A phenylalanine near the end of a helix, flanked by a second phenylalanine and a lysine, marked the binding site on this target, a helix-turn-helix type 11 domain-containing protein from an uncultured archaeon. The binder was an 81-residue minibinder. All structures and binding changes described here were computed, and none was observed in an experiment.

Target sequence: MRRSSLDIKKAILTVLKKEGEVSLRELDIKVNTNYKTIREQVKELEFFKQVEIIKHEKSEKTGRPFTSVKLTE

Starting binder sequence: MSLRERFLRVARRFPEVDEEYIEKFVDILVILIEIGHSERAVLRSAEREKEVAEQLPGPREIRKMLDALEELVREVYAANQ

Structure prediction before any mutation:
Amino acid sequence: MRRSSLDIKKAILTVLKKEGEVSLRELDIKVNTNYKTIREQVKELEFFKQVEIIKHEKSEKTGRPFTSVKLTE
Amino acid sequence: MSLRERFLRVARRFPEVDEEYIEKFVDILVILIEIGHSERAVLRSAEREKEVAEQLPGPREIRKMLDALEELVREVYAANQ
Repeated sequence: MRRSSLDIKKAILTVLKKEGEVSLRELDIKVNTNYKTIREQVKELEFFKQVEIIKHEKSEKTGRPFTSVKLTE
Repeated sequence: MSLRERFLRVARRFPEVDEEYIEKFVDILVILIEIGHSERAVLRSAEREKEVAEQLPGPREIRKMLDALEELVREVYAANQ
């Protein structure tokens, strides 16, 4: 079964609406699609100002950089 | 007629606006409505696009299209009251 770009965008926006700011890794898991697809769809949503992509220099938990996503205000 | 088809029909009245842009933005508006965003939040999305359009040299049709889509958003939410 192949998910449409529409279905994937809807899943992304649903997760963000429910949960707020979510890491790209967690978003990938929750939307349950391949990593390339999540990045492409998140970039499109950013282009239309639906989400913000936030780069964190250092995680409080791991000390490593990571990227998260949240709905635009 | 589906919500998506209603929005596409309105947006396609503006032939100078790129079809790929139309489909992507219409999909976003429909998703926001379907997942339960407020009318204000959905209208804010169109307002942001109008702000972008004002910063770029481009056809006046983009603003007119976004105004027409805002009107349809208002009609959809009014029908749900």

The binder's second helix ran from the target's Phe48 to a neighboring helix bearing Leu6, Lys9, Lys10, Leu13 and Lys17. Its third helix lay against the target's Lys49 and Gln50. Each step mutated the best binder so far, called the parent.

Step 1 combined F25Y and I31Y. The binder's Phe25 had rested on the target's Phe48, and Ile31 on Leu6, Lys9, Lys10 and Leu13. The pair was predicted to impair binding severely. No reliable complex emerged, so there were no new contacts to read and no way to blame either tyrosine alone.

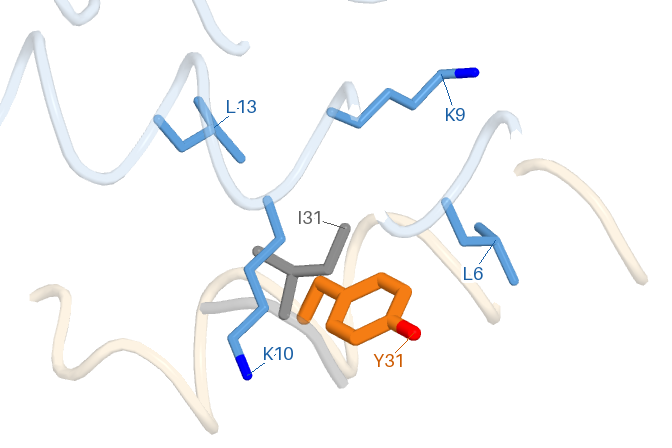
I31Y beside Leu6, Lys9, Lys10 and Leu13, with the old side chain gray, the new one orange and the target's residues blue. These views use one predicted model apiece and draw its polar contacts as dashes; a bond that most other predictions lack is treated as absent in the text.

Step 2 made H37M in a binder loop, where histidine had touched the target's Lys17. The mutation was predicted to improve binding and was carried forward. Methionine kept Lys17 and also reached Leu71, probably because its flexible, nonpolar chain suited a leucine neighbor. Elsewhere, the binder's Leu32 met Gln50, and its Arg48 formed hydrogen bonds to the target backbone at Lys49 and Glu73.

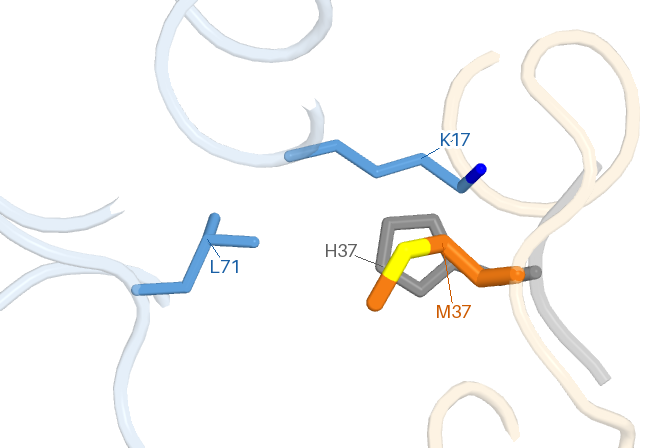
H37M with the target's Lys17 and Leu71.

In step 3, Y21F removed a hydroxyl from a ring lying on the target's Phe48, while L32E put a charge in place of a leucine touching Gln50. The design came out behind in the prediction. Phe21 still lay on Phe48, but Glu32 only grazed Gln50, and Met37 lost the target's Leu71. Poorer nonpolar packing was a plausible cause, though neither mutation was isolated.

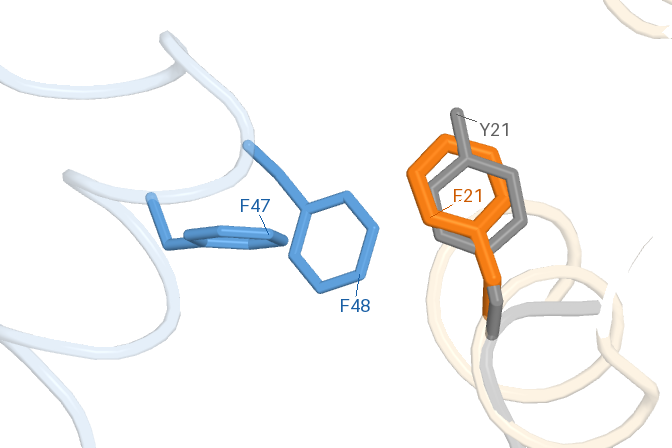
Y21F near the target's Phe47 and Phe48.

Step 4 paired I31Y with E49I, replacing the isoleucine set among the target's Leu6, Lys9, Lys10 and Leu13 and a glutamate against Phe48. The calculation strongly disfavored it. Tyr31 hydrogen-bonded to Thr14 and the Lys10 backbone but left Leu6 and Lys9, while Ile49 stayed on Phe48. The binder shifted, parting its Tyr21 from Phe48 and its Lys24 from Glu44. The larger ring may have forced that move.

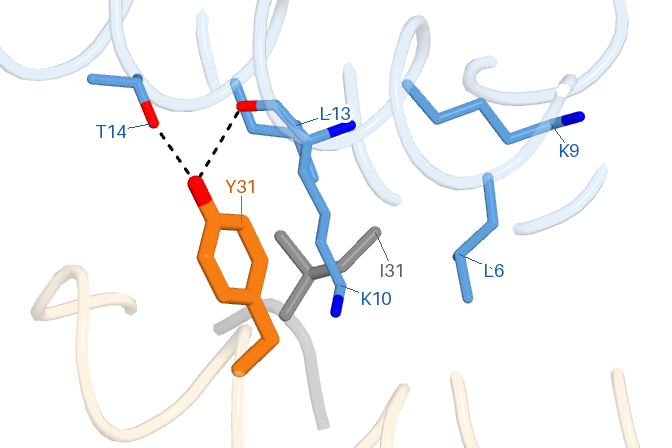
I31Y with the target's Leu6, Lys9, Lys10, Leu13 and Thr14.

Step 5 introduced I28F and I35Y. The binder's Ile28 had contacted the target's Leu45, Phe48 and Gln50, and Ile35 had contacted Lys10, Leu13 and Lys17. The result was expected to be a much weaker binder. It had no dependable docked position, perhaps because one or both rings were too bulky.

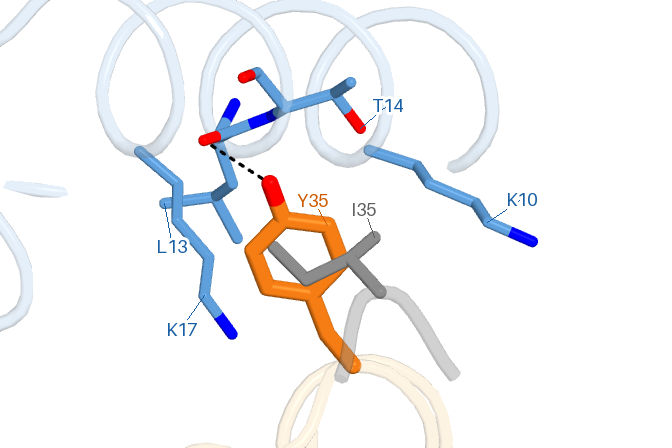
I35Y beside the target's Lys10, Leu13, Thr14 and Lys17.

In step 6, D27N neutralized an aspartate lying against the target's Leu6. This was predicted to be tolerated without gain, so the parent stayed. Asparagine made the same contact, suggesting that the charge contributed little.

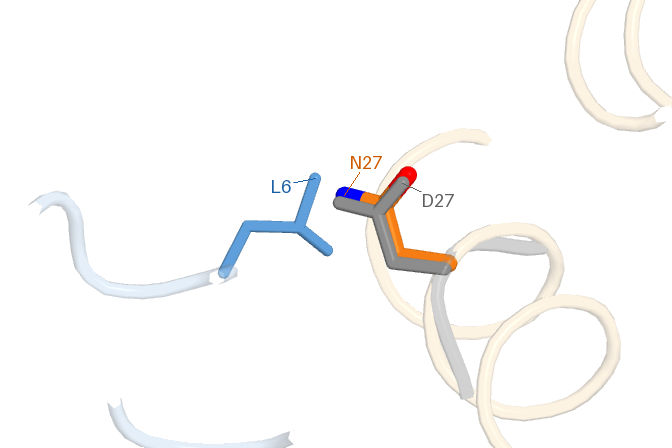
D27N next to the target's Leu6.

Step 7 made I35S alone, shrinking the side chain that covered the target's Lys10, Leu13 and Lys17. It was predicted to be highly damaging, and the binder found no convincing placement. Lysine stems are hydrocarbon, so these residues offered a largely nonpolar surface that a small, polar serine presumably could not cover.

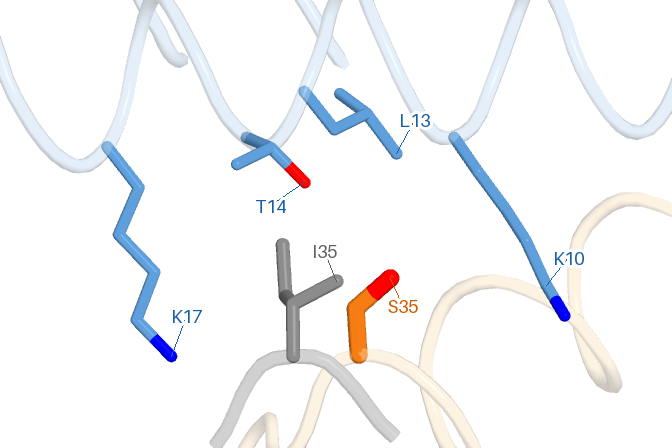
I35S with the target's Lys10, Leu13, Thr14 and Lys17.

Step 8 brought F25M and E49L, at binder positions that both touched the target's Phe48. The pair came out ahead in the prediction and joined H37M in the parent. Both new side chains packed against Phe48. The binder's Val52 gained Phe47, Glu51 formed a salt bridge with Lys49, and Ser45 added a backbone hydrogen bond with Gln50, although Leu32 left Gln50. Replacing a charge with leucine beside an aromatic ring made chemical sense, but the credit belonged to the pair.

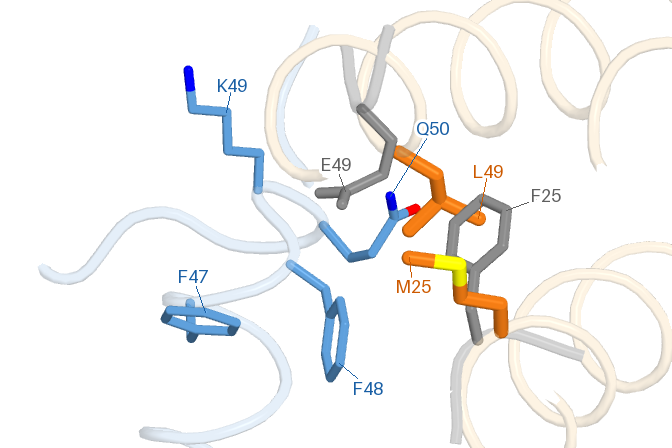
E49L and F25M around the target's Phe47, Phe48, Lys49 and Gln50.

Step 9 replaced two binder arginines through R4M and R48Y. Arg4 had only brushed the target's Leu6, while Arg48 lay on Lys49 and Thr72 and hydrogen-bonded to the Glu73 backbone. Predicted binding was about unchanged, and the parent was retained. Met4 settled on Leu6, and Tyr48 preserved the arginine's contacts while also packing on Glu73, apparently an even exchange.

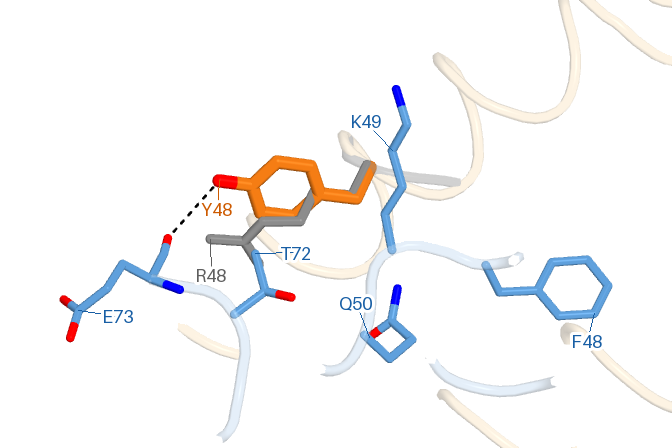
R48Y with the target's Phe48, Lys49, Gln50, Thr72 and Glu73.

In step 10, E51Q and L56N altered the binder's salt bridge to the target's Lys49 and a loop leucine resting on Phe47. The calculation was indifferent, and neither was kept. Gln51 still leaned on Lys49, whereas Asn56 scarcely reached Phe47. Neither original interaction appeared essential.

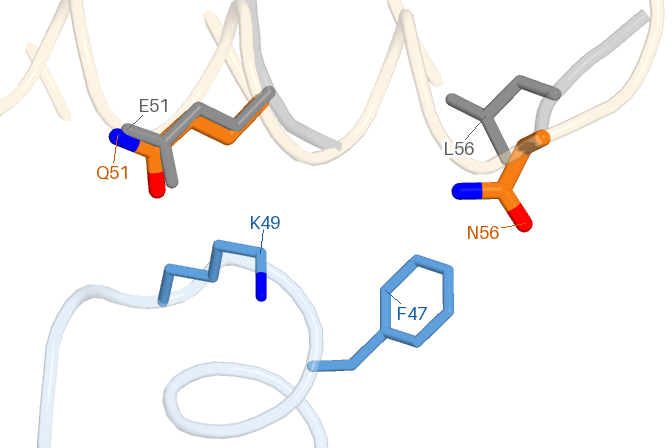
E51Q and L56N near the target's Phe47 and Lys49.

Step 11 made K24I, removing a lysine that touched the target's Phe48 and formed a salt bridge with Glu44. The variant came out level with the parent in the prediction and was set aside. Isoleucine retained only Phe48. The salt bridge may have been worth little, as is common where water competes for the charges.

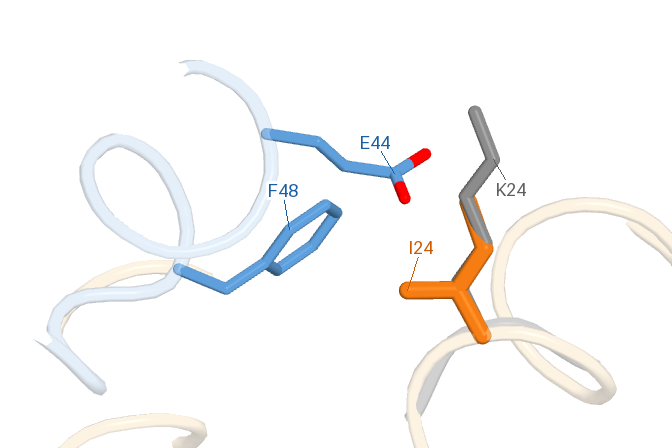
K24I with the target's Glu44 and Phe48.

Step 12 changed that lysine again, with K24M, alongside I35Y. Ile35 had covered the target's Lys10, Leu13 and Lys17, with a backbone hydrogen bond to the last. Binding was predicted to be greatly impaired. Met24 touched Lys9, Glu44 and Phe48, but Tyr35 lay on Thr14 and Lys17, away from Leu13. The binder's Ile28 also lost Leu45, and Ile31 lost Leu13. Since position 24 had accepted isoleucine, the tyrosine was the likelier cause.

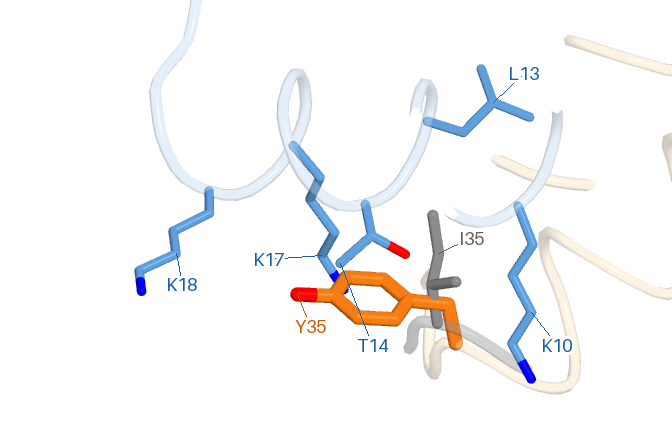
I35Y among the target's Lys10, Leu13, Thr14, Lys17 and Lys18.

In step 13, R44S shortened a binder arginine that had no lasting contact with the target. The mutation was predicted to be neutral and was not adopted. Serine just skimmed Glu73, as befitted a position at the margin.

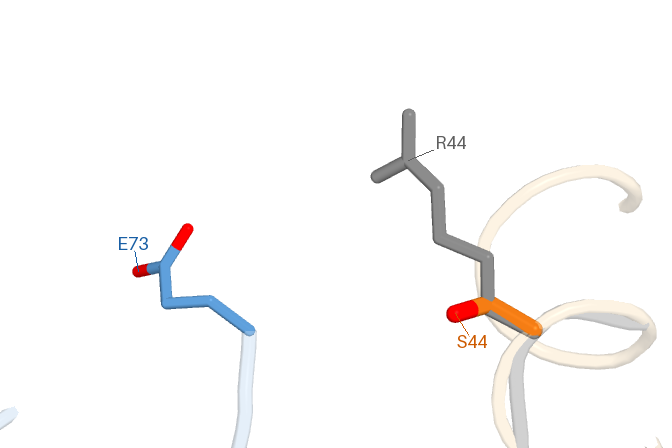
R44S near the target's Glu73.

Step 14 made M25L, exchanging the methionine on the target's Phe48 for another nonpolar residue. This variant fell far behind in the prediction. Leucine hardly met Phe48, and the binder's Tyr21 and Lys24 lost it too, despite new contacts elsewhere with Gln50 and Lys17. Both phenylalanine and methionine had packed here, so the shorter, branched leucine may have lacked the necessary reach or shape.

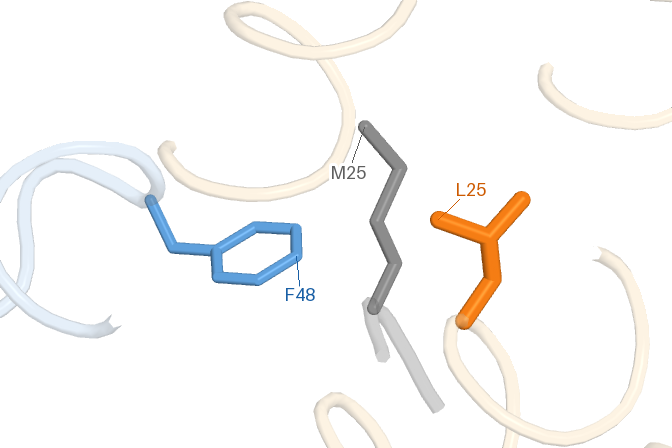
M25L beside the target's Phe48.

Step 15 combined I35H and R48W. Ile35 had lain across the target's Lys10, Leu13 and Lys17, and Arg48 along Lys49, Thr72 and the Glu73 backbone. The pair was heavily disfavored by the calculation. His35 hydrogen-bonded to Thr14 and the Lys10 backbone, and Trp48 to the Phe47 backbone, but the binder's Tyr21 and Met25 came off Phe48. The new hydrogen bonds seemingly could not repay the lost packing.

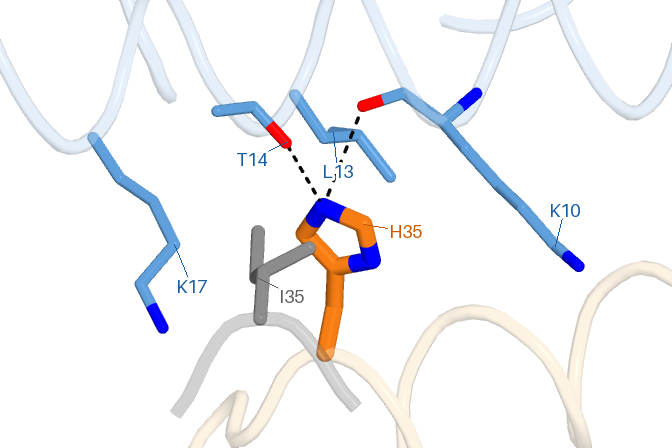
I35H with the target's Lys10, Leu13, Thr14 and Lys17.

In step 16, I31Q and I35T made polar residues of both isoleucines that shared the target's Lys10 and Leu13. The design was expected to be a weaker binder. Gln31 held only Lys9, while Thr35 touched Leu13, Thr14 and Lys17. The binder's Ile28 lost Leu45, and Glu34 lost its salt bridge with Lys10. Threonine's isoleucine-like branching may have made this loss milder than the one with serine.

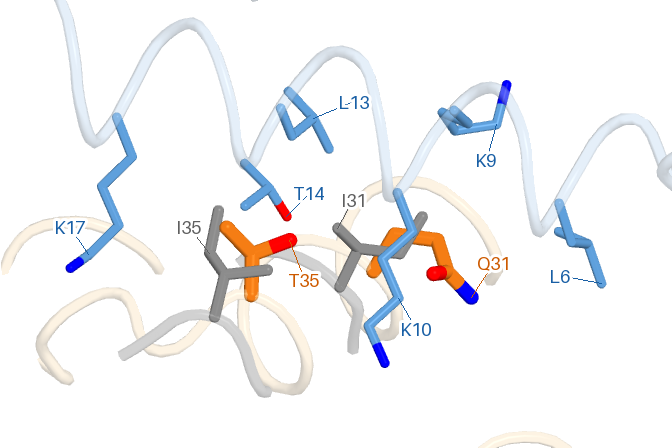
I35T and I31Q facing the target's Leu6, Lys9, Lys10, Leu13, Thr14 and Lys17.

Step 17 made R4S and R48Q, replacing the arginine that grazed the target's Leu6 and the one along Lys49, Thr72 and Glu73. Together they were predicted to be tolerated, with no advantage over the parent. Ser4 made no steady contact, and Gln48 touched its neighbors only lightly. The contacts did not explain why so little changed, unless both positions were peripheral.

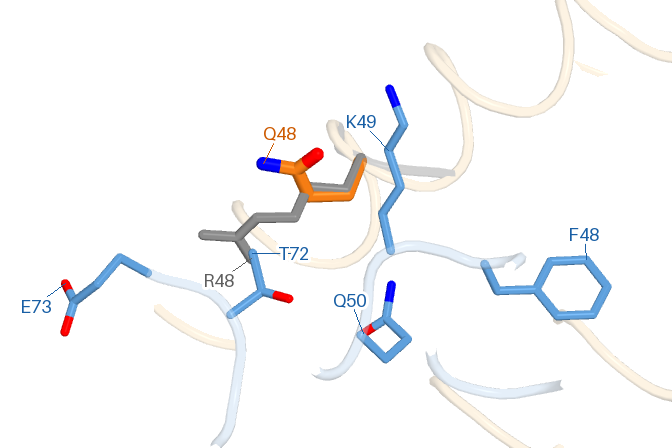
R48Q with the target's Phe48, Lys49, Gln50, Thr72 and Glu73.

The best design overall was the one from step 8, carrying F25M, H37M and E49L. It had a confidently modelled interface and was expected to be a much stronger binder than the starting design.

Final binder sequence: MSLRERFLRVARRFPEVDEEYIEKMVDILVILIEIGMSERAVLRSAERLKEVAEQLPGPREIRKMLDALEELVREVYAANQ

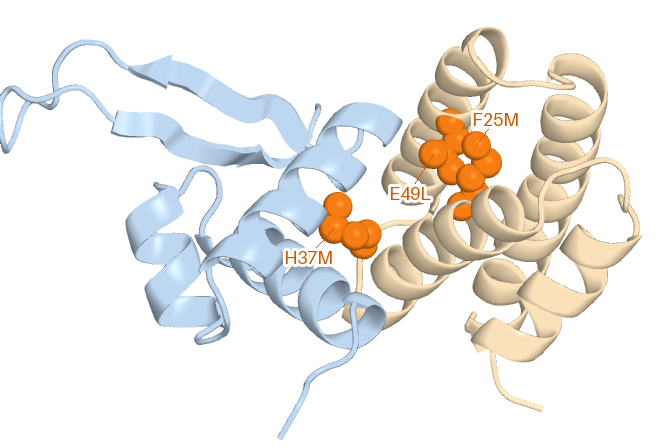
The whole final complex, with the target pale blue, the binder pale orange and the side chains that differ from the start as orange spheres.

The predictions favored close, largely nonpolar packing on two parts of this target. Around its Phe48, they favored methionine at binder position 25 together with leucine at 49, beside the original Tyr21 and Ile28. Over its Leu13 and the adjoining lysine stems, they favored isoleucine at 31 and 35, extended by a methionine at 37 that reached Leu71. Binder positions 4, 24, 27, 44, 48, 51 and 56 accepted at least one substitution with little predicted effect.

The clearest things to avoid were serine at 35 and leucine at 25, each predicted to be very damaging alone. Every design with an aromatic or polar residue at 31 or 35 also fell behind, though most carried a second mutation. New hydrogen bonds did not rescue designs that loosened their hold on the target's Phe48.